Engineer: The target is a RidA family protein.

Target sequence: MVRRAISPDELAETPYNHVIVDGGNIYMAGQVPRDSDGNIVGDDLETQSRKTFENIGILLEEVEKDFNDIAKITVYIMGKQETLDGYKKVYNEVFSEPYPCQTVIGTRPLGDSPVMIEIEAEVPME

Starting binder sequence: MSTIKLSIEALYDEEGKAAAKALFDRADAIADAYGDRVISDTWRMNPGPKFESFSLTITIEIEDR

Folding the sequences together gives this model.
Amino acid sequence: MVRRAISPDELAETPYNHVIVDGGNIYMAGQVPRDSDGNIVGDDLETQSRKTFENIGILLEEVEKDFNDIAKITVYIMGKQETLDGYKKVYNEVFSEPYPCQTVIGTRPLGDSPVMIEIEAEVPME
Amino acid sequence: MSTIKLSIEALYDEEGKAAAKALFDRADAIADAYGDRVISDTWRMNPGPKFESFSLTITIEIEDR
């Protein structure tokens, strides 16, 4: 069997594939708020969350899915965040009923990492 | 190894966010008291589907010596 690997030009080049389709399953790498040149977009949680969901949207289009097809997201918060309001705002703009399962995980301040958020999405293929 | 867990469940409103901040402040004080014996300091939150509510757990792991 030949698995299908997808790495769209709109996303940063990485040593891993952004999407693998194999055996009737879609596997997506966790997304960060990087543009196609690898630069971090935004210096606050709201802007970084928008870019991260934009990148997820690009991957969804590659596999003919949309945000309503996401069954679960796991959100990693990196660095010091006083509130999740910026993320919450974008989440509520992106999703509607039925909402995905969601877990948010983080560590207390980790120094000066420019990346504040990473999101893993799980999408059933059907 | 010793593990300290702090947790709340609250509405995601100004009072709930203040309670979460107070919980993080408490966790910070604990971590400061143990200093370099702190192995890890992590948290997990599970929001309701519309972010109307949340549960928050903060976990601090401390070296026994």

Analyst: All structures and binding effects here are computed predictions, not measurements.

Engineer: Rate the binder mutation K50L: helps, hurts, or neutral?

Analyst: Hurts, by prediction. Binder K50 sits in a loop and rests against target Y99. With leucine, the binder has no reliable modeled placement, which suggests that hydrophobicity alone cannot replace lysine's long, charged side chain.

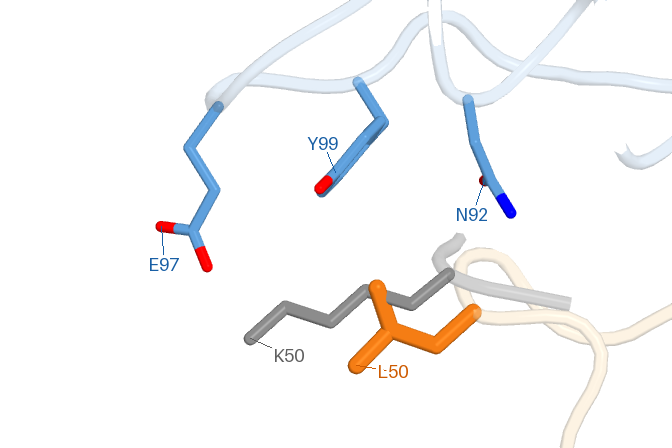
K50L near target N92, E97 and Y99, with the old side chain gray, the new one orange and target residues blue. Throughout, dashed lines are the polar contacts of just the one model drawn; the text goes by what most predictions agree on, which may be fewer bonds.

Engineer: Would K50N be considered an affinity-maturing change?

Analyst: No, it erodes predicted affinity, and the binding mode becomes uncertain. Asparagine is polar but short and uncharged, so it may not lie along the ring of target Y99 as lysine can.

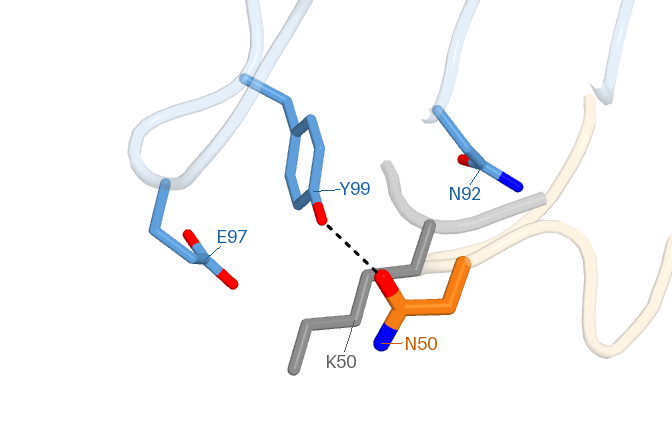
K50N near target N92, E97 and Y99.

Engineer: With K50F, is binding tightened or loosened?

Analyst: Loosened, by the look of the prediction. Phenylalanine could in principle stack on target Y99, yet no dependable complex emerges. All three replacements remove a positive charge and some flexibility, so either may matter.

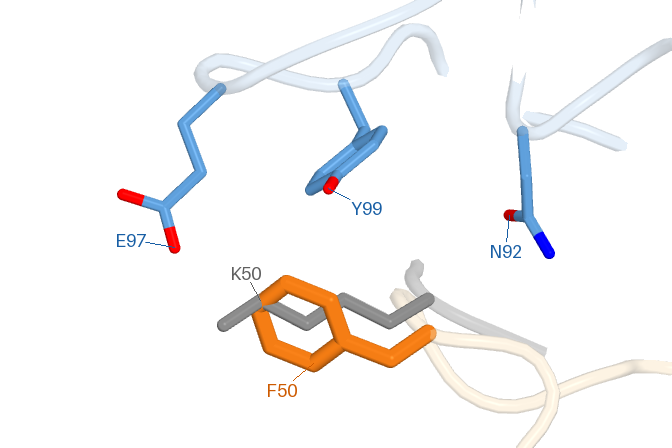
K50F near target N92, E97 and Y99.

Engineer: Tell me whether A27L+F51Y affects binding.

Analyst: It seems to: predicted binding weakens. Binder A27, in the first helix, only grazes target R108, while binder loop residue F51 nestles against target Y87, K88 and Y91. Leucine adds bulk and tyrosine a hydroxyl that may be costly to bury, but the new geometry is uncertain and neither mutation can be singled out.

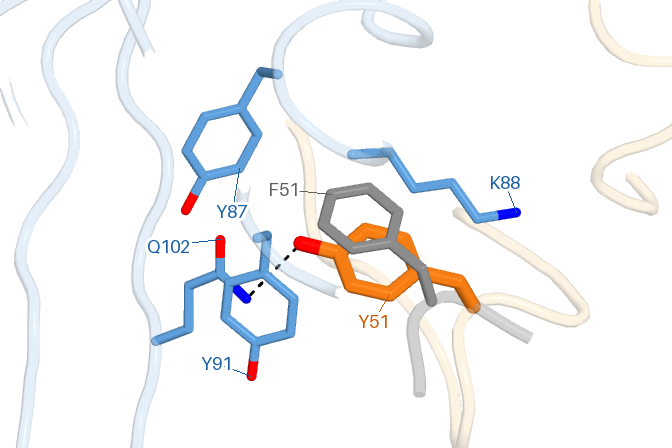
F51Y near target Y87, K88, Y91 and Q102.

Engineer: True or false: D28W makes this a weaker binder.

Analyst: True, it is predicted to become weaker. Binder D28, in the first helix, forms a salt bridge with target R108. Tryptophan removes the charge and adds a large ring, either of which might explain why the binder finds no clear placement.

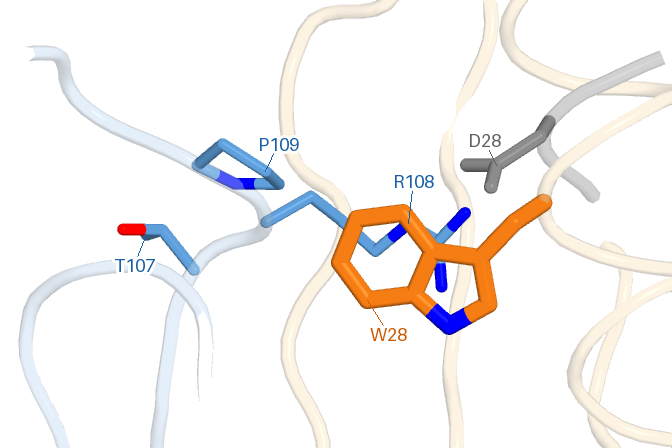
D28W laid onto the earlier design's pose, near target T107, R108 and P109.

Engineer: Rate F24E+F51L: helps, hurts, or neutral?

Analyst: Hurts, in the prediction. Binder helix residue F24 lies against target R108 and hydrogen-bonds to it through the backbone, while binder F51 meets the target helix. Losing both rings plausibly costs packing, but the modeled complex is too uncertain to show how, and their effects are not separated.

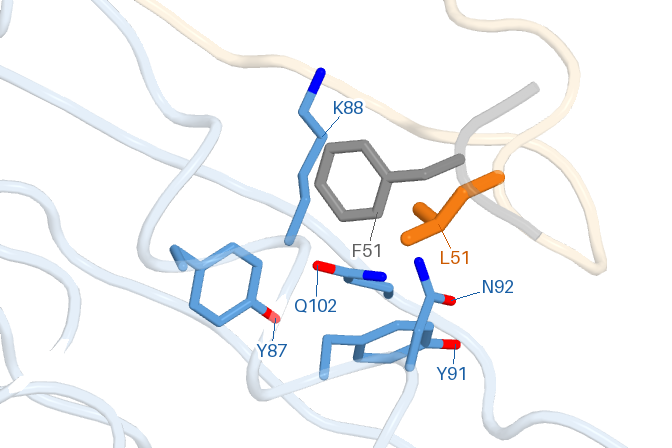
F51L near target Y87, K88, Y91, N92 and Q102.

Engineer: Would N46V count as affinity maturation?

Analyst: Yes, it matures predicted affinity. Binder N46, on the second strand, hydrogen-bonds to target T103 and the backbone of target Q102. Valine only brushes them, while binder K17 gains contact with target T83. Valine's preference for strands may outweigh the lost bonds by steadying the segment that pairs with the target. N46V enters the parent sequence.

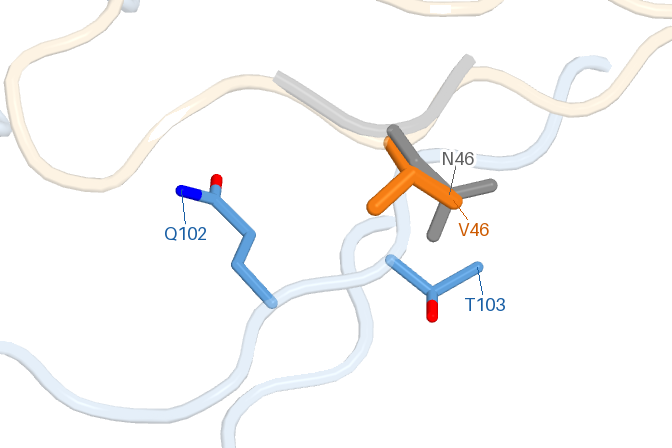
N46V near target Q102 and T103.

Engineer: Does Y12F tighten or loosen binding?

Analyst: It loosens predicted binding greatly. Binder loop residue Y12 leans on target L84 and K88, and hydrogen-bonds to target D85 and the backbone of L84 and D85. Phenylalanine lacks only the hydroxyl yet gives no trustworthy complex, suggesting that those bonds are an anchor.

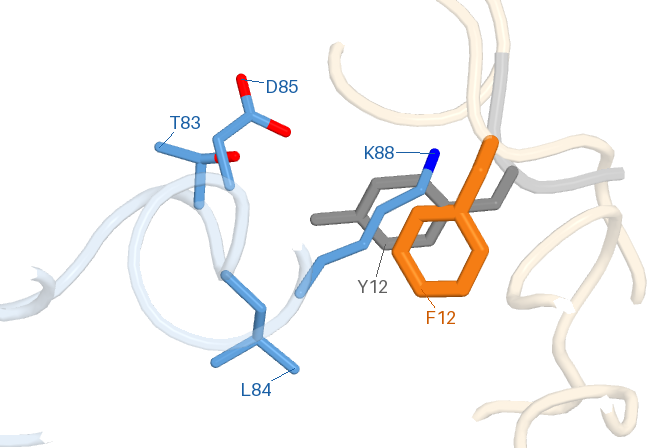
Y12F near target T83, L84, D85 and K88.

Engineer: Tell me whether L11E affects binding.

Analyst: It doesn't appear to, in the prediction. Neither leucine nor glutamate at this position on the binder's first strand keeps contact with the target. The backbone of binder K50 gains a hydrogen bond to target N92, without evident benefit. The parent sequence keeps L11.

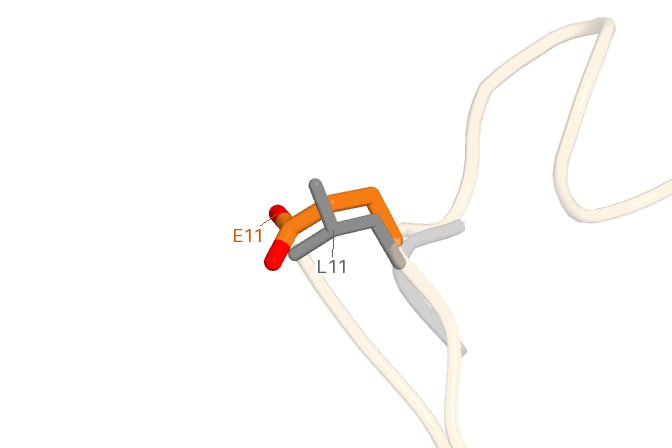
L11E, with no target residue close enough to be drawn.

Engineer: True or false: Y12M makes this a stronger binder.

Analyst: False, it is predicted to become far weaker, with no settled binding mode. Methionine could offer hydrophobic contact with target L84 but, like phenylalanine, cannot reproduce tyrosine's hydrogen bonds around target D85.

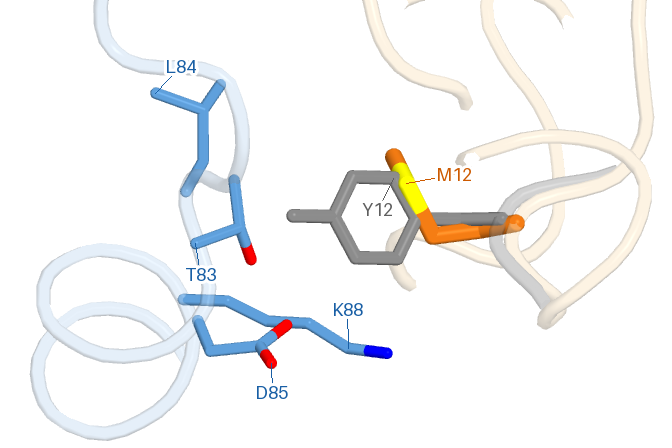
Y12M near target T83, L84, D85 and K88.

Engineer: Rate K17A: helps, hurts, or neutral?

Analyst: Hurts predicted binding badly. Binder K17, in the first helix, touches target T83 and forms a salt bridge with target D85. Alanine has neither the reach nor the charge, and the binder's placement becomes unreliable. This again points to polar contacts around target D85 as an anchor.

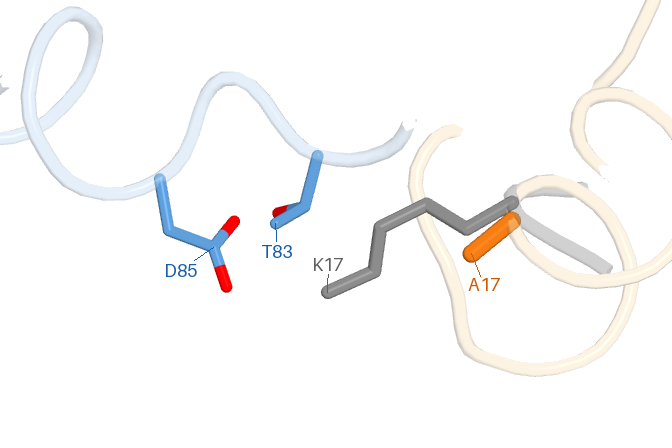
K17A near target T83 and D85.

Engineer: Would E9S+D28Y be considered affinity-maturing?

Analyst: Yes, predicted affinity improves. Position 9, on the binder's first strand, has no lasting target contact before or after. Binder D28 also has none in this parent sequence, whereas Y28 lies against target R108, and the backbone of binder K50 gains a hydrogen bond to target N92.

An aromatic face suits arginine's flat, charged end. Tryptophan's earlier setback may reflect its greater size, or the salt bridge it displaces in the starting binder. The trial does not isolate either mutation, and both carry forward.

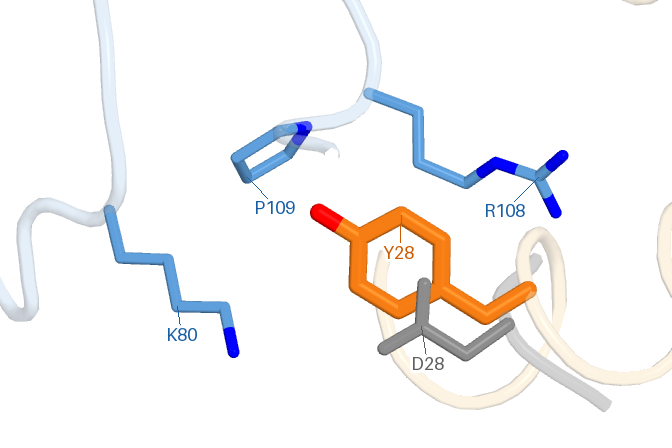
D28Y near target K80, R108 and P109.

Engineer: With D41V, is binding tightened or loosened?

Analyst: Tightened, going by the prediction. Binder D41, on the second strand, meets target R108 through packing, a backbone-to-backbone hydrogen bond and a salt bridge. Valine keeps the first two, while the bond from binder K50 to target N92 disappears. As at binder position 46, a strand-favoring residue may repay the lost polar contact. V41 joins the parent sequence.

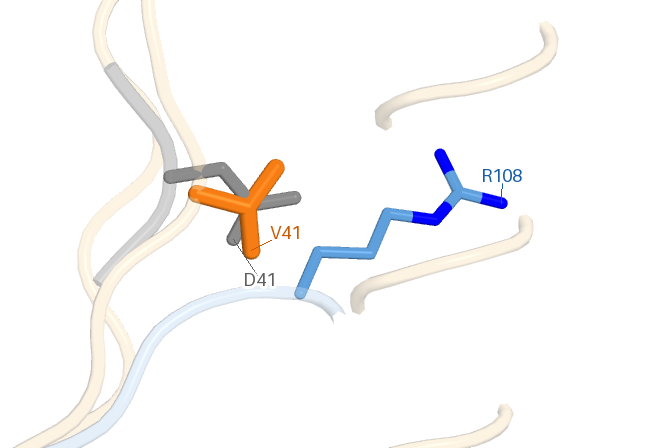
D41V near target R108.

Engineer: Tell me whether T42S affects binding.

Analyst: It seems to: modeled binding weakens. Binder T42 sits against target T107, whereas serine only skims target G106. Binder P47 gains contact with target V104, but target R108 loses its packing with binder Y28, its backbone bond with V41 and a salt bridge it now has with binder D32. Threonine's branching probably helps hold the strand in position.

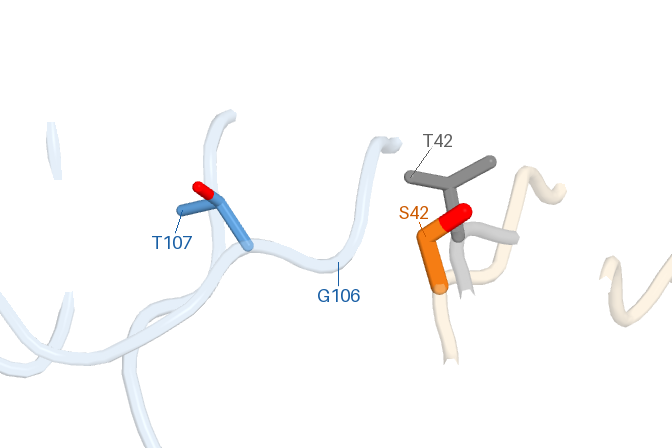
T42S near target G106 and T107.

Engineer: True or false: D32E makes this a weaker binder.

Analyst: True, far weaker by prediction. Binder D32 reaches target R108 from the first helix, but glutamate holds no steady target contact, and binder W43 also loses touch with target T107. The charge is unchanged, so the salt bridge appears to depend on side-chain length.

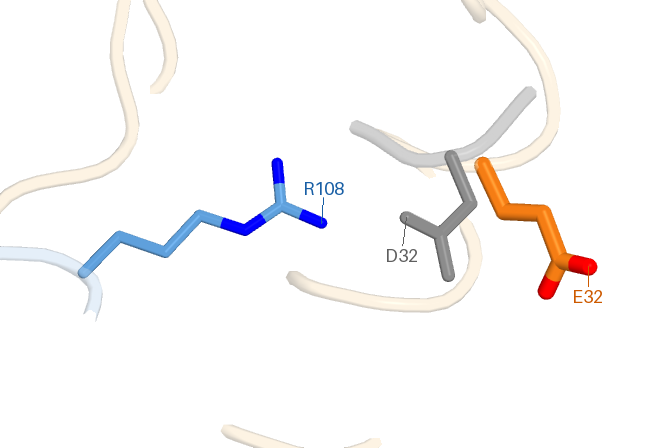
D32E near target R108.

Engineer: Rate L11E+R44A: helps, hurts, or neutral?

Analyst: Hurts, with a large predicted loss. Binder position 11 still has no steady target contact. Binder strand residue R44 touches and hydrogen-bonds to target T103, while alanine merely grazes target V104 and I105. Binder Y28, D32 and V41 each lose an interaction with target R108, although binder P47 gains one with target V104. Since L11E alone is neutral in an earlier parent sequence, R44A is the likelier cause.

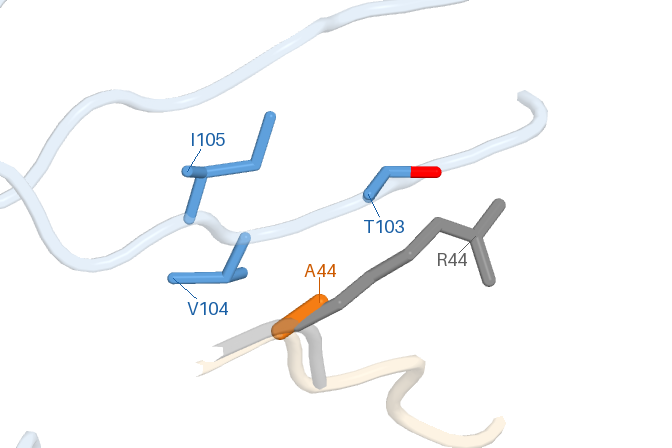
R44A near target T103, V104 and I105.

Engineer: Would P49K be an affinity-maturing change?

Analyst: No, it erodes computed affinity. Binder loop residue P49 rests on target Y99 and makes a backbone hydrogen bond to target Y91. Lysine keeps both and adds a salt bridge to target E97, so the contacts don't explain the loss. Proline's rigidity may be what counts.

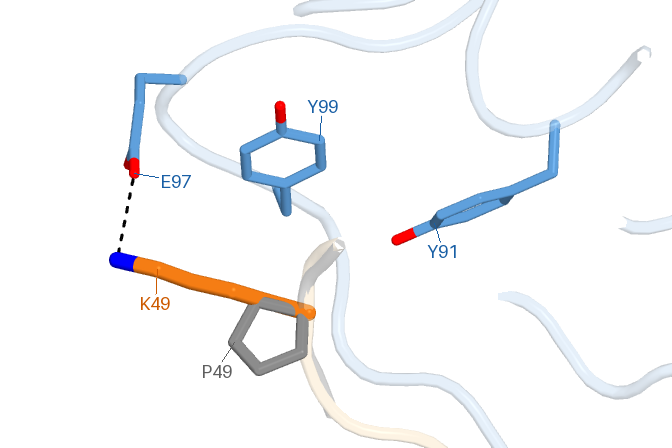
P49K near target Y91, E97 and Y99.

Engineer: With P49Y, is binding tightened or loosened?

Analyst: Greatly loosened, according to the prediction. No convincing complex remains to show whether the contacts with target Y91 and Y99 survive. This also fits a loop shaped by proline, with tyrosine's bulk perhaps an added burden.

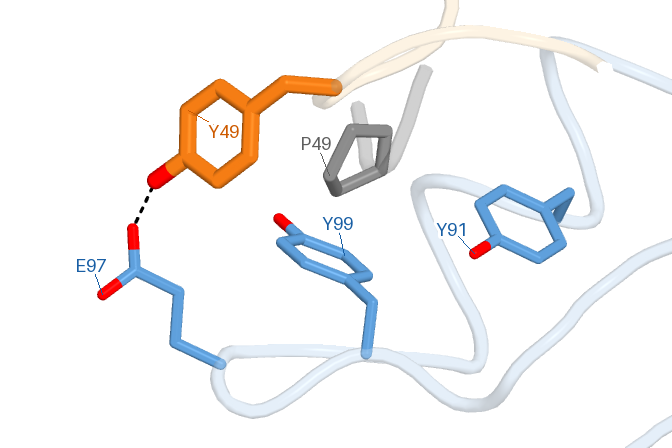
P49Y near target Y91, E97 and Y99.

Engineer: Which design comes out best overall?

Analyst: The one carrying E9S+D28Y+D41V+N46V. It is predicted to bind far better than the start, with a confidently modeled interface.

Final sequence: MSTIKLSISALYDEEGKAAAKALFDRAYAIADAYGDRVISVTWRMVPGPKFESFSLTITIEIEDR

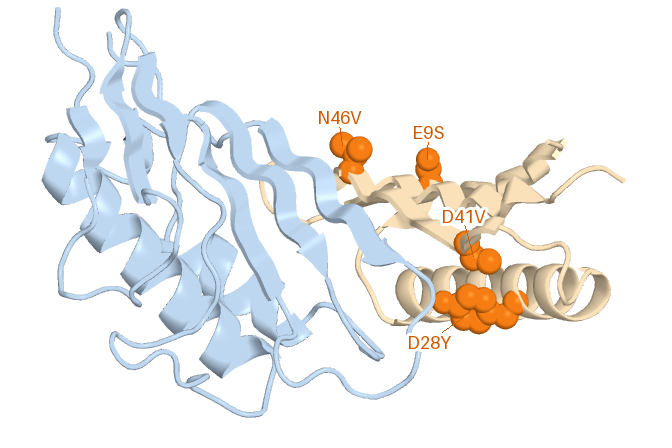
The whole final complex, with the target pale blue, the binder pale orange and the side chains that differ from the start as orange spheres.

Engineer: What does this target want from a binder?

Analyst: The predictions favor a binder strand whose V41, W43 and M45 pair backbone to backbone with target R108, G106 and V104. Binder W43 and M45 also cover hydrophobic surface, though no trial varies them. Along that strand, branched residues are favored at 41, 42 and 46, and probably arginine at 44 to reach target T103.

Around target D85, the predictions favor the binder's Y12 hydroxyl and long, positive K17. At target R108, they favor a short acid at binder 32, and the best design adds tyrosine at 28. In the binder loop facing target Y91 and Y99, they favor proline at 49 and lysine at 50, with F51 supported only by paired mutations.

They argue against trimming the polar anchors, lengthening binder D32 or replacing that loop's proline or lysine. Even a conservative swap can carry a large predicted cost, and an extra salt bridge need not bring a gain.